Engineer: The target is a SnoaL-like domain-containing protein from Bacteroidota.

Target sequence: MRWLILIILIGLGSCMKPPSPTHSRQAIHLLLNNWHKAAATADEEVFFGSLTDDAIYLGTDPTERWTKSEFEEWSKTFFDRDTAWAFTPRDRVIYFSPDGKTAWFEELLDTWMGVCRGSGVLLLTKRGWKISHYHLALTIENDKMKDVIRVTQEK

Starting minibinder sequence: EVLEMTRKELEEFIEQKGEEVKKELEAADVFTSIYKEGDGYYAMFQYYDEDNELIGMERIPVKLKEE

This is the structural model for those sequences.
Amino acid sequence: MRWLILIILIGLGSCMKPPSPTHSRQAIHLLLNNWHKAAATADEEVFFGSLTDDAIYLGTDPTERWTKSEFEEWSKTFFDRDTAWAFTPRDRVIYFSPDGKTAWFEELLDTWMGVCRGSGVLLLTKRGWKISHYHLALTIENDKMKDVIRVTQEK
Amino acid sequence: EVLEMTRKELEEFIEQKGEEVKKELEAADVFTSIYKEGDGYYAMFQYYDEDNELIGMERIPVKLKEE
């Protein structure tokens, strides 16, 4: 059985209260998936438009802590390509603060580096949900840990 | 009455279904994801036109089993 939903945005968005958790969860999934797609299609405007002005991005290298503007500058050559990077999200879970205006999440990502974990914080703004904090980290299977330790201690 | 499948089978299903519906919608692209909500899993499909505008979306409940 097919469940295809055409989204027709006819009316104006609500400006009174945060949407229900169910509505917010759907909006955040859409936002985060559009964000990853923006990297995959090198859509710099959508990618950085998905972040708050004061957002922080943490990359996989210990030295990689970027403000939004630092990340824009660092990533410029990647967004000049057809694809900046292409991460496929899975197993995402979303959580909400009691007032429904802050959310946090975790997800797994299939990447060129292997399976990473992404996590972060989103804020509800006048223009919708935006990413305020994102942390990308490699994951290491327990039975591979000895090899990773050996390699990272290699002299 | 949701069919159970392994993770591998789910990945194959998502790829096949995404391509079928992409063709039906004459979409330029499809983005897929799997996420958890409560105790269940969902496959989500987002379909885009050549201008990267969202033209369709679908989510399907799935039940994962061990391989």

Analyst: Every structure and every effect on binding described here is computed rather than measured.

Engineer: If I introduce Ile34→Val and Glu58→Lys into the binder, does predicted binding go down?

Analyst: No, it holds steady. Position 34, on the first strand, loses a methyl group, and position 58, on the third, reverses its charge. Neither the starting design nor this variant can be placed reliably on the target, so there are no dependable contacts to compare. The starting design remains the current lead.

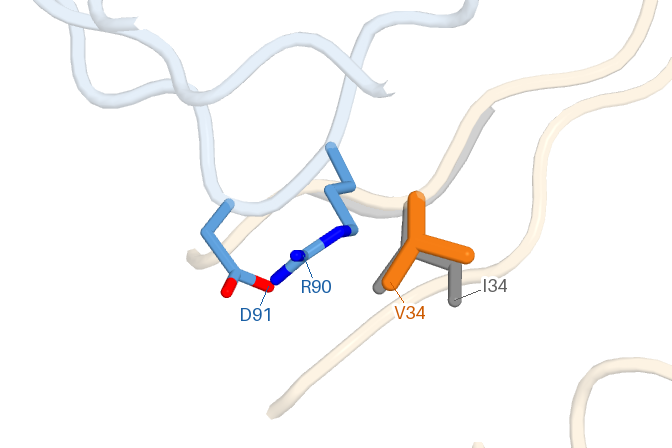
Ile34→Val is shown with target Arg90 and Asp91, with the old side chain gray, the new one orange and target residues blue. The close-ups each come from a single predicted structure, whose polar contacts are dashed; the text goes by what most predictions agree on, which may be fewer bonds.

Engineer: With Ile34→Val and Asn52→Ser, is the binder predicted to attach better?

Analyst: No, about as before. The same strand trim now comes with a smaller polar side chain in a loop. The binder's placement stays uncertain, and neither substitution is kept.

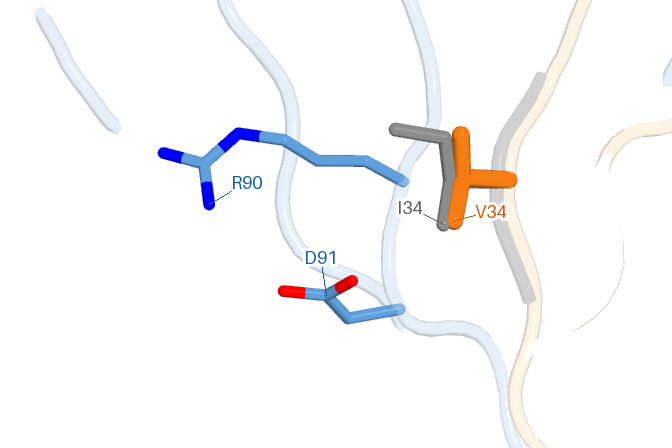
Ile34→Val appears with target Arg90 and Asp91.

Engineer: What do Arg7→Lys, Leu54→Trp and Met57→Ile do to predicted affinity?

Analyst: They reduce it. The helix keeps its positive charge at 7, a loop gains a bulky aromatic at 54, and the third strand trades a flexible side chain for a branched one at 57. No trustworthy contacts explain the loss, and all three are dropped.

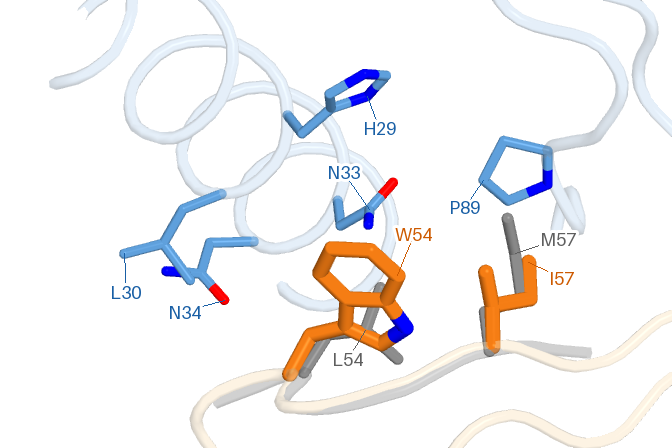
Leu54→Trp and Met57→Ile are shown with target His29, Leu30, Asn33, Asn34 and Pro89, the old binder overlaid on the new pose.

Engineer: Say we put in Glu24→Leu, Asp29→Asn and Tyr48→Phe. Gain, loss or no real change?

Analyst: A predicted loss. This step removes negative charges from the helix and first strand, and a hydroxyl from the second strand. Those groups can make polar contacts, but with the docking unresolved, the cause is unclear. The current lead stands.

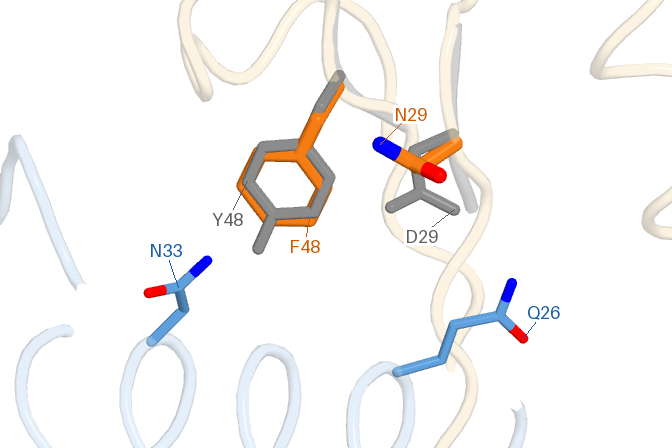
Tyr48→Phe and Asp29→Asn are shown with target Gln26 and Asn33, the old binder overlaid on the new pose.

Engineer: If I introduce Tyr41→His alone, does modelled binding go down?

Analyst: No, it holds steady. A smaller, more polar ring on the second strand leaves the binder without a defined place on the target, and the substitution is set aside.

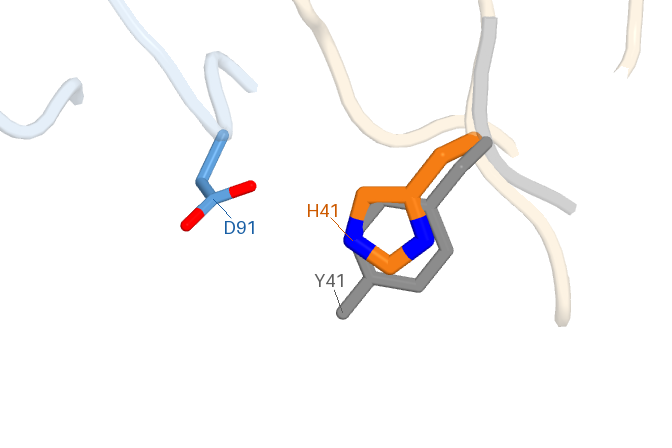
Tyr41→His is shown with target Asp91.

Engineer: After Lys23→Ala, Gln46→Tyr and Tyr48→Phe, is the binder expected to attach better?

Analyst: No, less well. The helix loses a positive charge, while the second strand gains a large ring at 46 and loses the hydroxyl at 48. Both steps containing Phe48 fare worse, but neither isolates it or gives dependable contacts. Nothing carries forward.

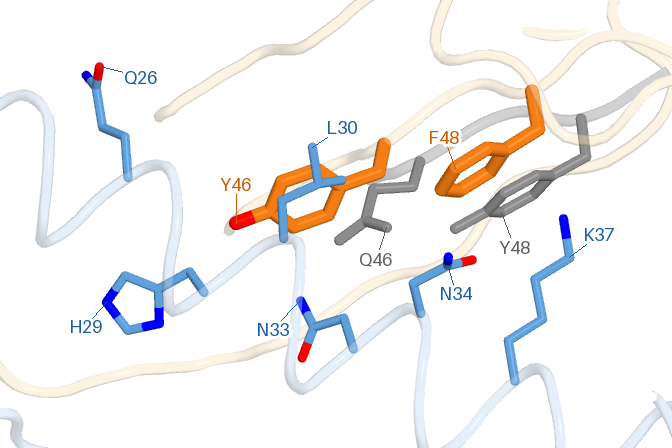
Gln46→Tyr and Tyr48→Phe appear with target Gln26, His29, Leu30, Asn33, Asn34 and Lys37.

Engineer: What does Arg7→Asn do to predicted affinity?

Analyst: It reduces it, so arginine stays. A long, positive helix side chain becomes short and neutral. The lost charge or asparagine's poorer fit in helices could matter, though the placement is too uncertain to tell.

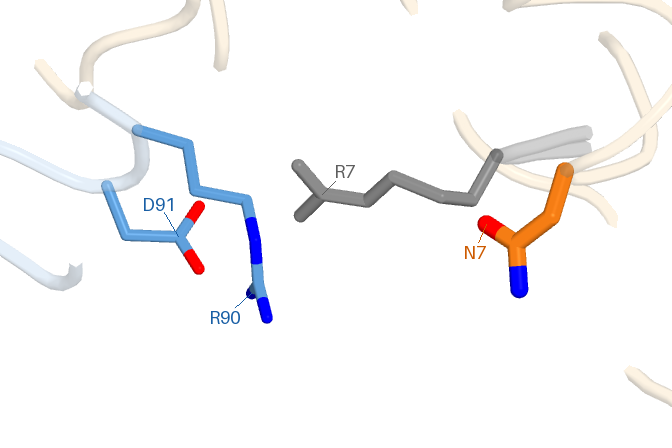
Arg7→Asn is shown with target Arg90 and Asp91.

Engineer: Say we build in Gln46→Arg. Gain, loss or no real change?

Analyst: A computed loss, and it is dropped. This second-strand position may tolerate a long, charged side chain poorly, but no reliable contacts confirm that.

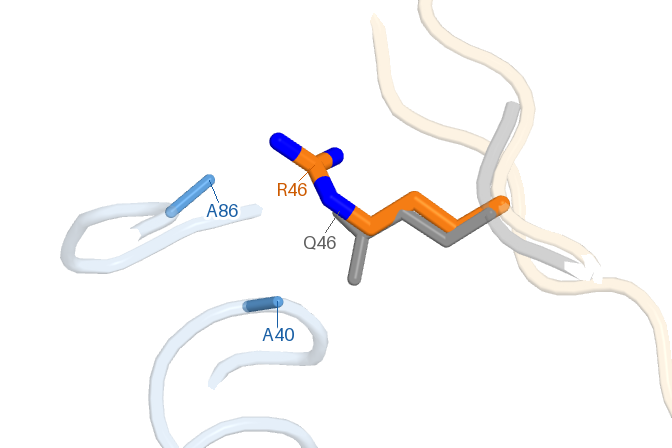
Gln46→Arg is shown with target Ala40 and Ala86, the old binder overlaid on the new pose.

Engineer: If I introduce Asp29→Lys, Leu54→Ala and Glu58→Ala, does predicted binding go down?

Analyst: Yes, it drops. A first-strand charge reverses, while a loop leucine and a third-strand glutamate shrink to methyl side chains. The docking remains unresolved and the effects can't be separated. None is kept.

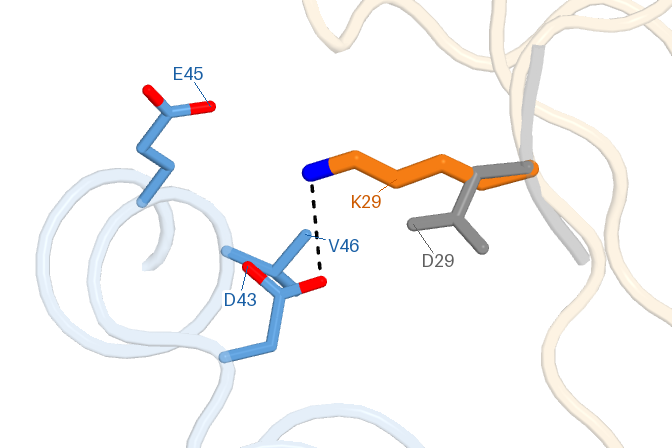
Asp29→Lys is shown with target Asp43, Glu45 and Val46, the old binder overlaid on the new pose.

Engineer: With Lys36→Glu, Leu54→Ile, Ile55→Val and Glu58→Leu, is the binder predicted to attach better?

Analyst: No, about as before. Position 36 on the first strand swaps one charge for the other, 54 and 55 stay hydrophobic, and 58 becomes so. No clear binding arrangement emerges, and the current lead is unchanged.

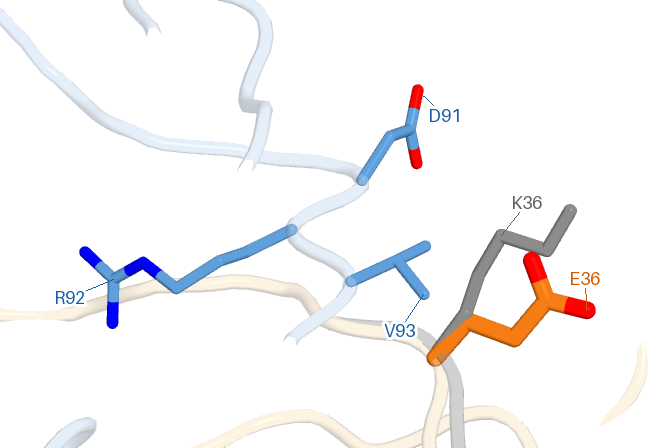
Lys36→Glu appears with target Asp91, Arg92 and Val93.

Engineer: What do Asp29→Asn and Glu58→Ala do to modelled affinity?

Analyst: They leave it about where it is. Removing these two negative charges from the strands doesn't settle where the binder sits, so neither substitution is adopted.

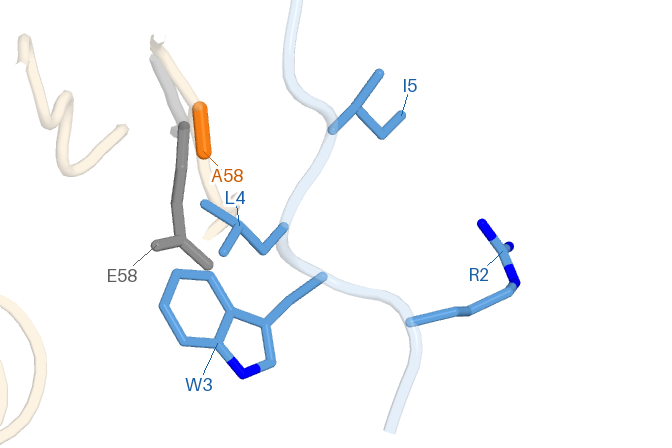
Glu58→Ala is shown with target Arg2, Trp3, Leu4 and Ile5.

Engineer: Say we make Tyr35→Asn, Glu37→Trp and Asn52→Thr. Gain, loss or no real change?

Analyst: A predicted loss. The first strand gives up an aromatic ring at 35 and gains a larger one at 37, while loop position 52 becomes threonine. The contacts are too uncertain to explain it, and the starting design remains the current lead.

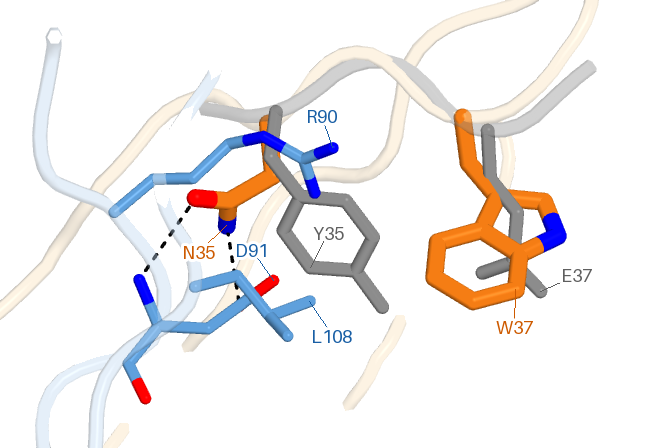
Tyr35→Asn and Glu37→Trp are shown with target Arg90, Asp91 and Leu108, the old binder overlaid on the new pose.

Engineer: If I introduce Lys36→Ile and Gln46→Met, does predicted binding go down?

Analyst: No, it rises by a large margin, and the previously uncertain placement becomes well defined. On the first strand, Ile36 rests against target Asp91 and Val93, and its backbone hydrogen-bonds to that of target Arg92. On the second, Met46 nestles against target Leu30 and Asn33.

Isoleucine favors strands and offers a nonpolar surface to valine, while methionine can mold itself against a leucine on the target's helix. That plausibly explains the gain, though neither substitution can take sole credit. Both enter the current lead.

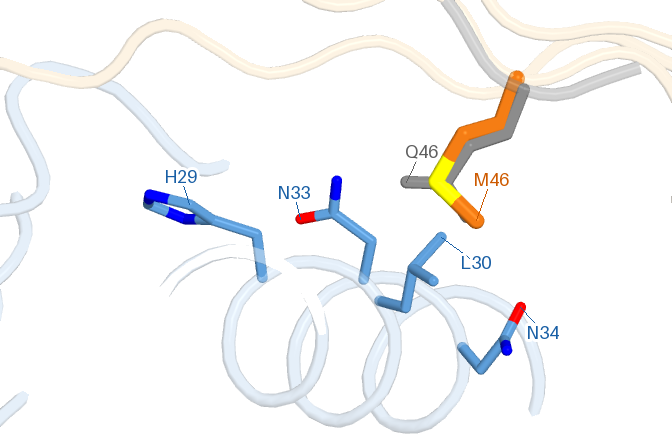
Gln46→Met is shown with target His29, Leu30, Asn33 and Asn34.

Engineer: After Gly18→Ala, Tyr41→His and Glu66→Pro, is that binder expected to attach better?

Analyst: Yes, it is, and all three carry forward. The contacts don't explain why: helix position 18 and loop position 66 have no lasting contact with the target before or after, and either ring at 41 only grazes target Asp91. Alanine may steady the helix and proline may stiffen the tail. His41 alone makes no real difference in the starting design, so its share here is unknown.

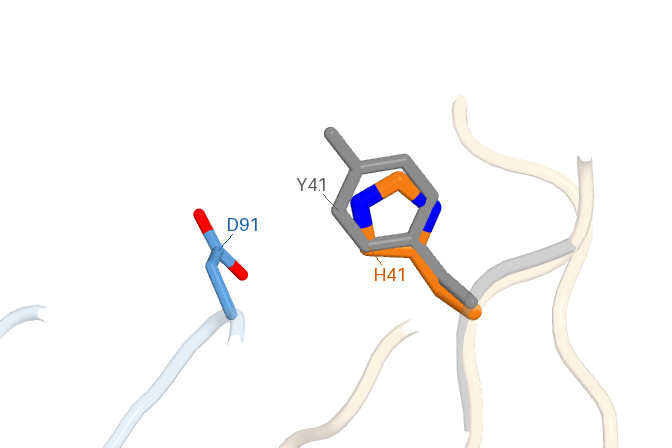
Tyr41→His appears with target Asp91.

Engineer: What does Asp29→Glu do to predicted affinity?

Analyst: It reduces it. The binder's Asp29, on the first strand, lies against target Lys37 and forms a salt bridge with it, whereas glutamate only brushes that lysine. The charge is the same, so the extra methylene probably puts the carboxylate out of position. Aspartate stays.

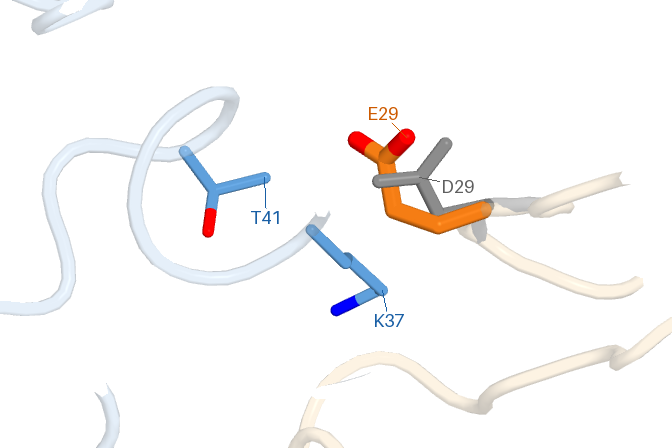
Asp29→Glu is shown with target Lys37 and Thr41.

Engineer: Say we put in Arg59→Ser. Gain, loss or no real change?

Analyst: A computed gain, and Ser59 joins the current lead. Neither residue at this third-strand position touches the target consistently, so the benefit of removing a long, positive side chain is presumably indirect.

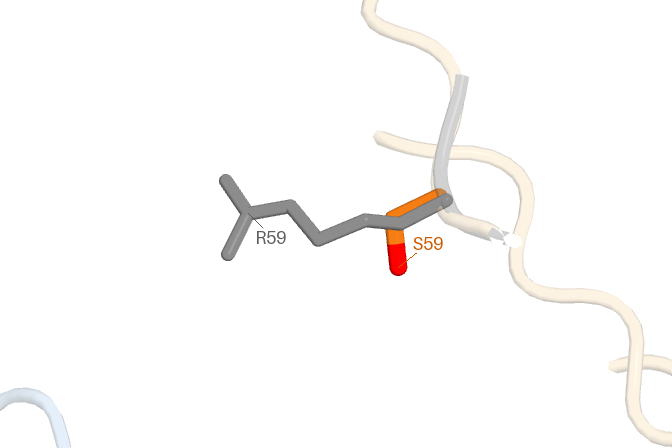
Arg59→Ser is shown with no target residue near enough to draw.

Engineer: If I introduce Gln16→Lys, Lys17→Tyr, Gly40→Leu and Met57→His, does modelled binding go down?

Analyst: No, it goes up, and all four are kept. On the helix, Tyr17 hydrogen-bonds to target Arg2, where lysine has no lasting contact. On the third strand, Met57 touches only target Leu30. His57 keeps that contact, also meets target Ile5 and Gln26, and makes a backbone-to-backbone hydrogen bond with Ile5.

Helix position 16 and second-strand position 40 have no consistent target contact in either form. The gain may come from securing the target's N-terminal loop, but no substitution is isolated.

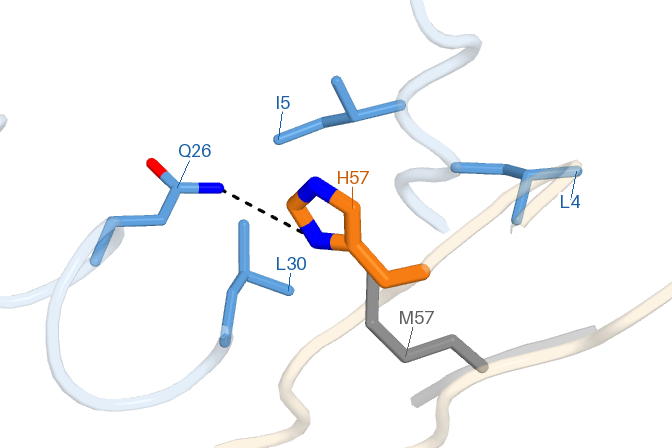
Met57→His is shown with target Leu4, Ile5, Gln26 and Leu30.

Engineer: With Met46→Ile, is the binder predicted to attach better?

Analyst: No, less well, so methionine stays. Both side chains sit against target Leu30 and Asn33, and the variant even adds a contact between binder Glu37 and target Arg25, so the contacts alone don't explain the loss. Branched isoleucine may fit the helix surface less snugly. A preference for a flexible, unbranched, nonpolar side chain would also agree with the results for glutamine, tyrosine and arginine here.

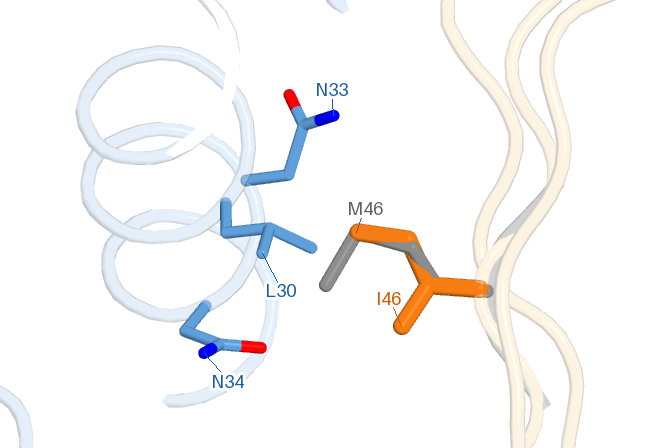
Met46→Ile is shown with target Leu30, Asn33 and Asn34.

Engineer: Which design comes out best overall?

Analyst: The current lead, carrying Gln16→Lys, Lys17→Tyr, Gly18→Ala, Lys36→Ile, Gly40→Leu, Tyr41→His, Gln46→Met, Met57→His, Arg59→Ser and Glu66→Pro. It is predicted to bind far better than the start, with a confidently modelled interface.

Its sequence: EVLEMTRKELEEFIEKYAEEVKKELEAADVFTSIYIEGDLHYAMFMYYDEDNELIGHESIPVKLKPE

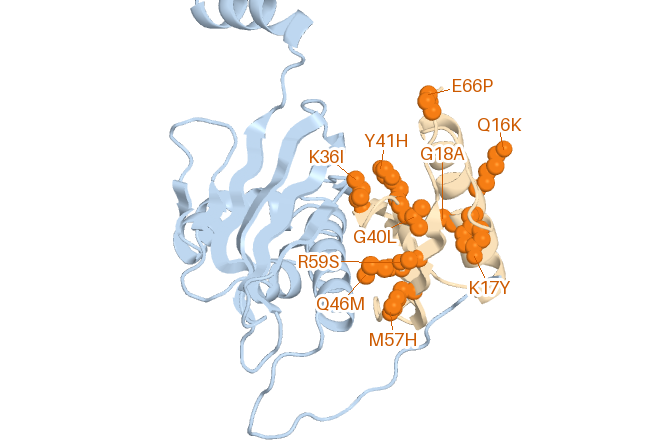
The whole final complex shows the target in pale blue and the binder in pale orange, with side chains that differ from the start as orange spheres.

Engineer: What does this target want from a binder?

Analyst: The predictions favor a strand that pairs with the target's backbone from Pro89 to Arg92. Binder Ile34 and Ile36 supply those hydrogen bonds, with strand-forming, nonpolar side chains. Binder Arg7 adds a salt bridge to target Asp91, despite lying near the like charge of target Arg90.

Against the target's helix, they favor flexible nonpolar residues flanked by aromatics. Binder Met44 and Met46 cover target Leu30, binder Tyr35 meets target His29, and binder Phe31 and Tyr48 lie against target Lys37. Polar groups complete this face: binder Ser33, Tyr48 and Asn52 hydrogen-bond to target Asn33, Asn34 and Lys37 respectively, and the short binder Asp29 forms a salt bridge with that lysine.

At the target's N-terminal loop, they favor hydrogen-bonding or acidic partners for Arg2, supplied by binder Tyr17, Glu24 and Glu58, with binder Leu25 against target Leu4 and binder His57 along target Ile5. Many of these roles are read from the final model rather than isolated by a substitution.

The clearest things to avoid come from single substitutions that lower predicted binding: asparagine at binder position 7, glutamate at 29, and arginine or isoleucine at 46. At 29 and 46, keeping the charge or the hydrophobicity isn't enough, and length and shape appear to matter too.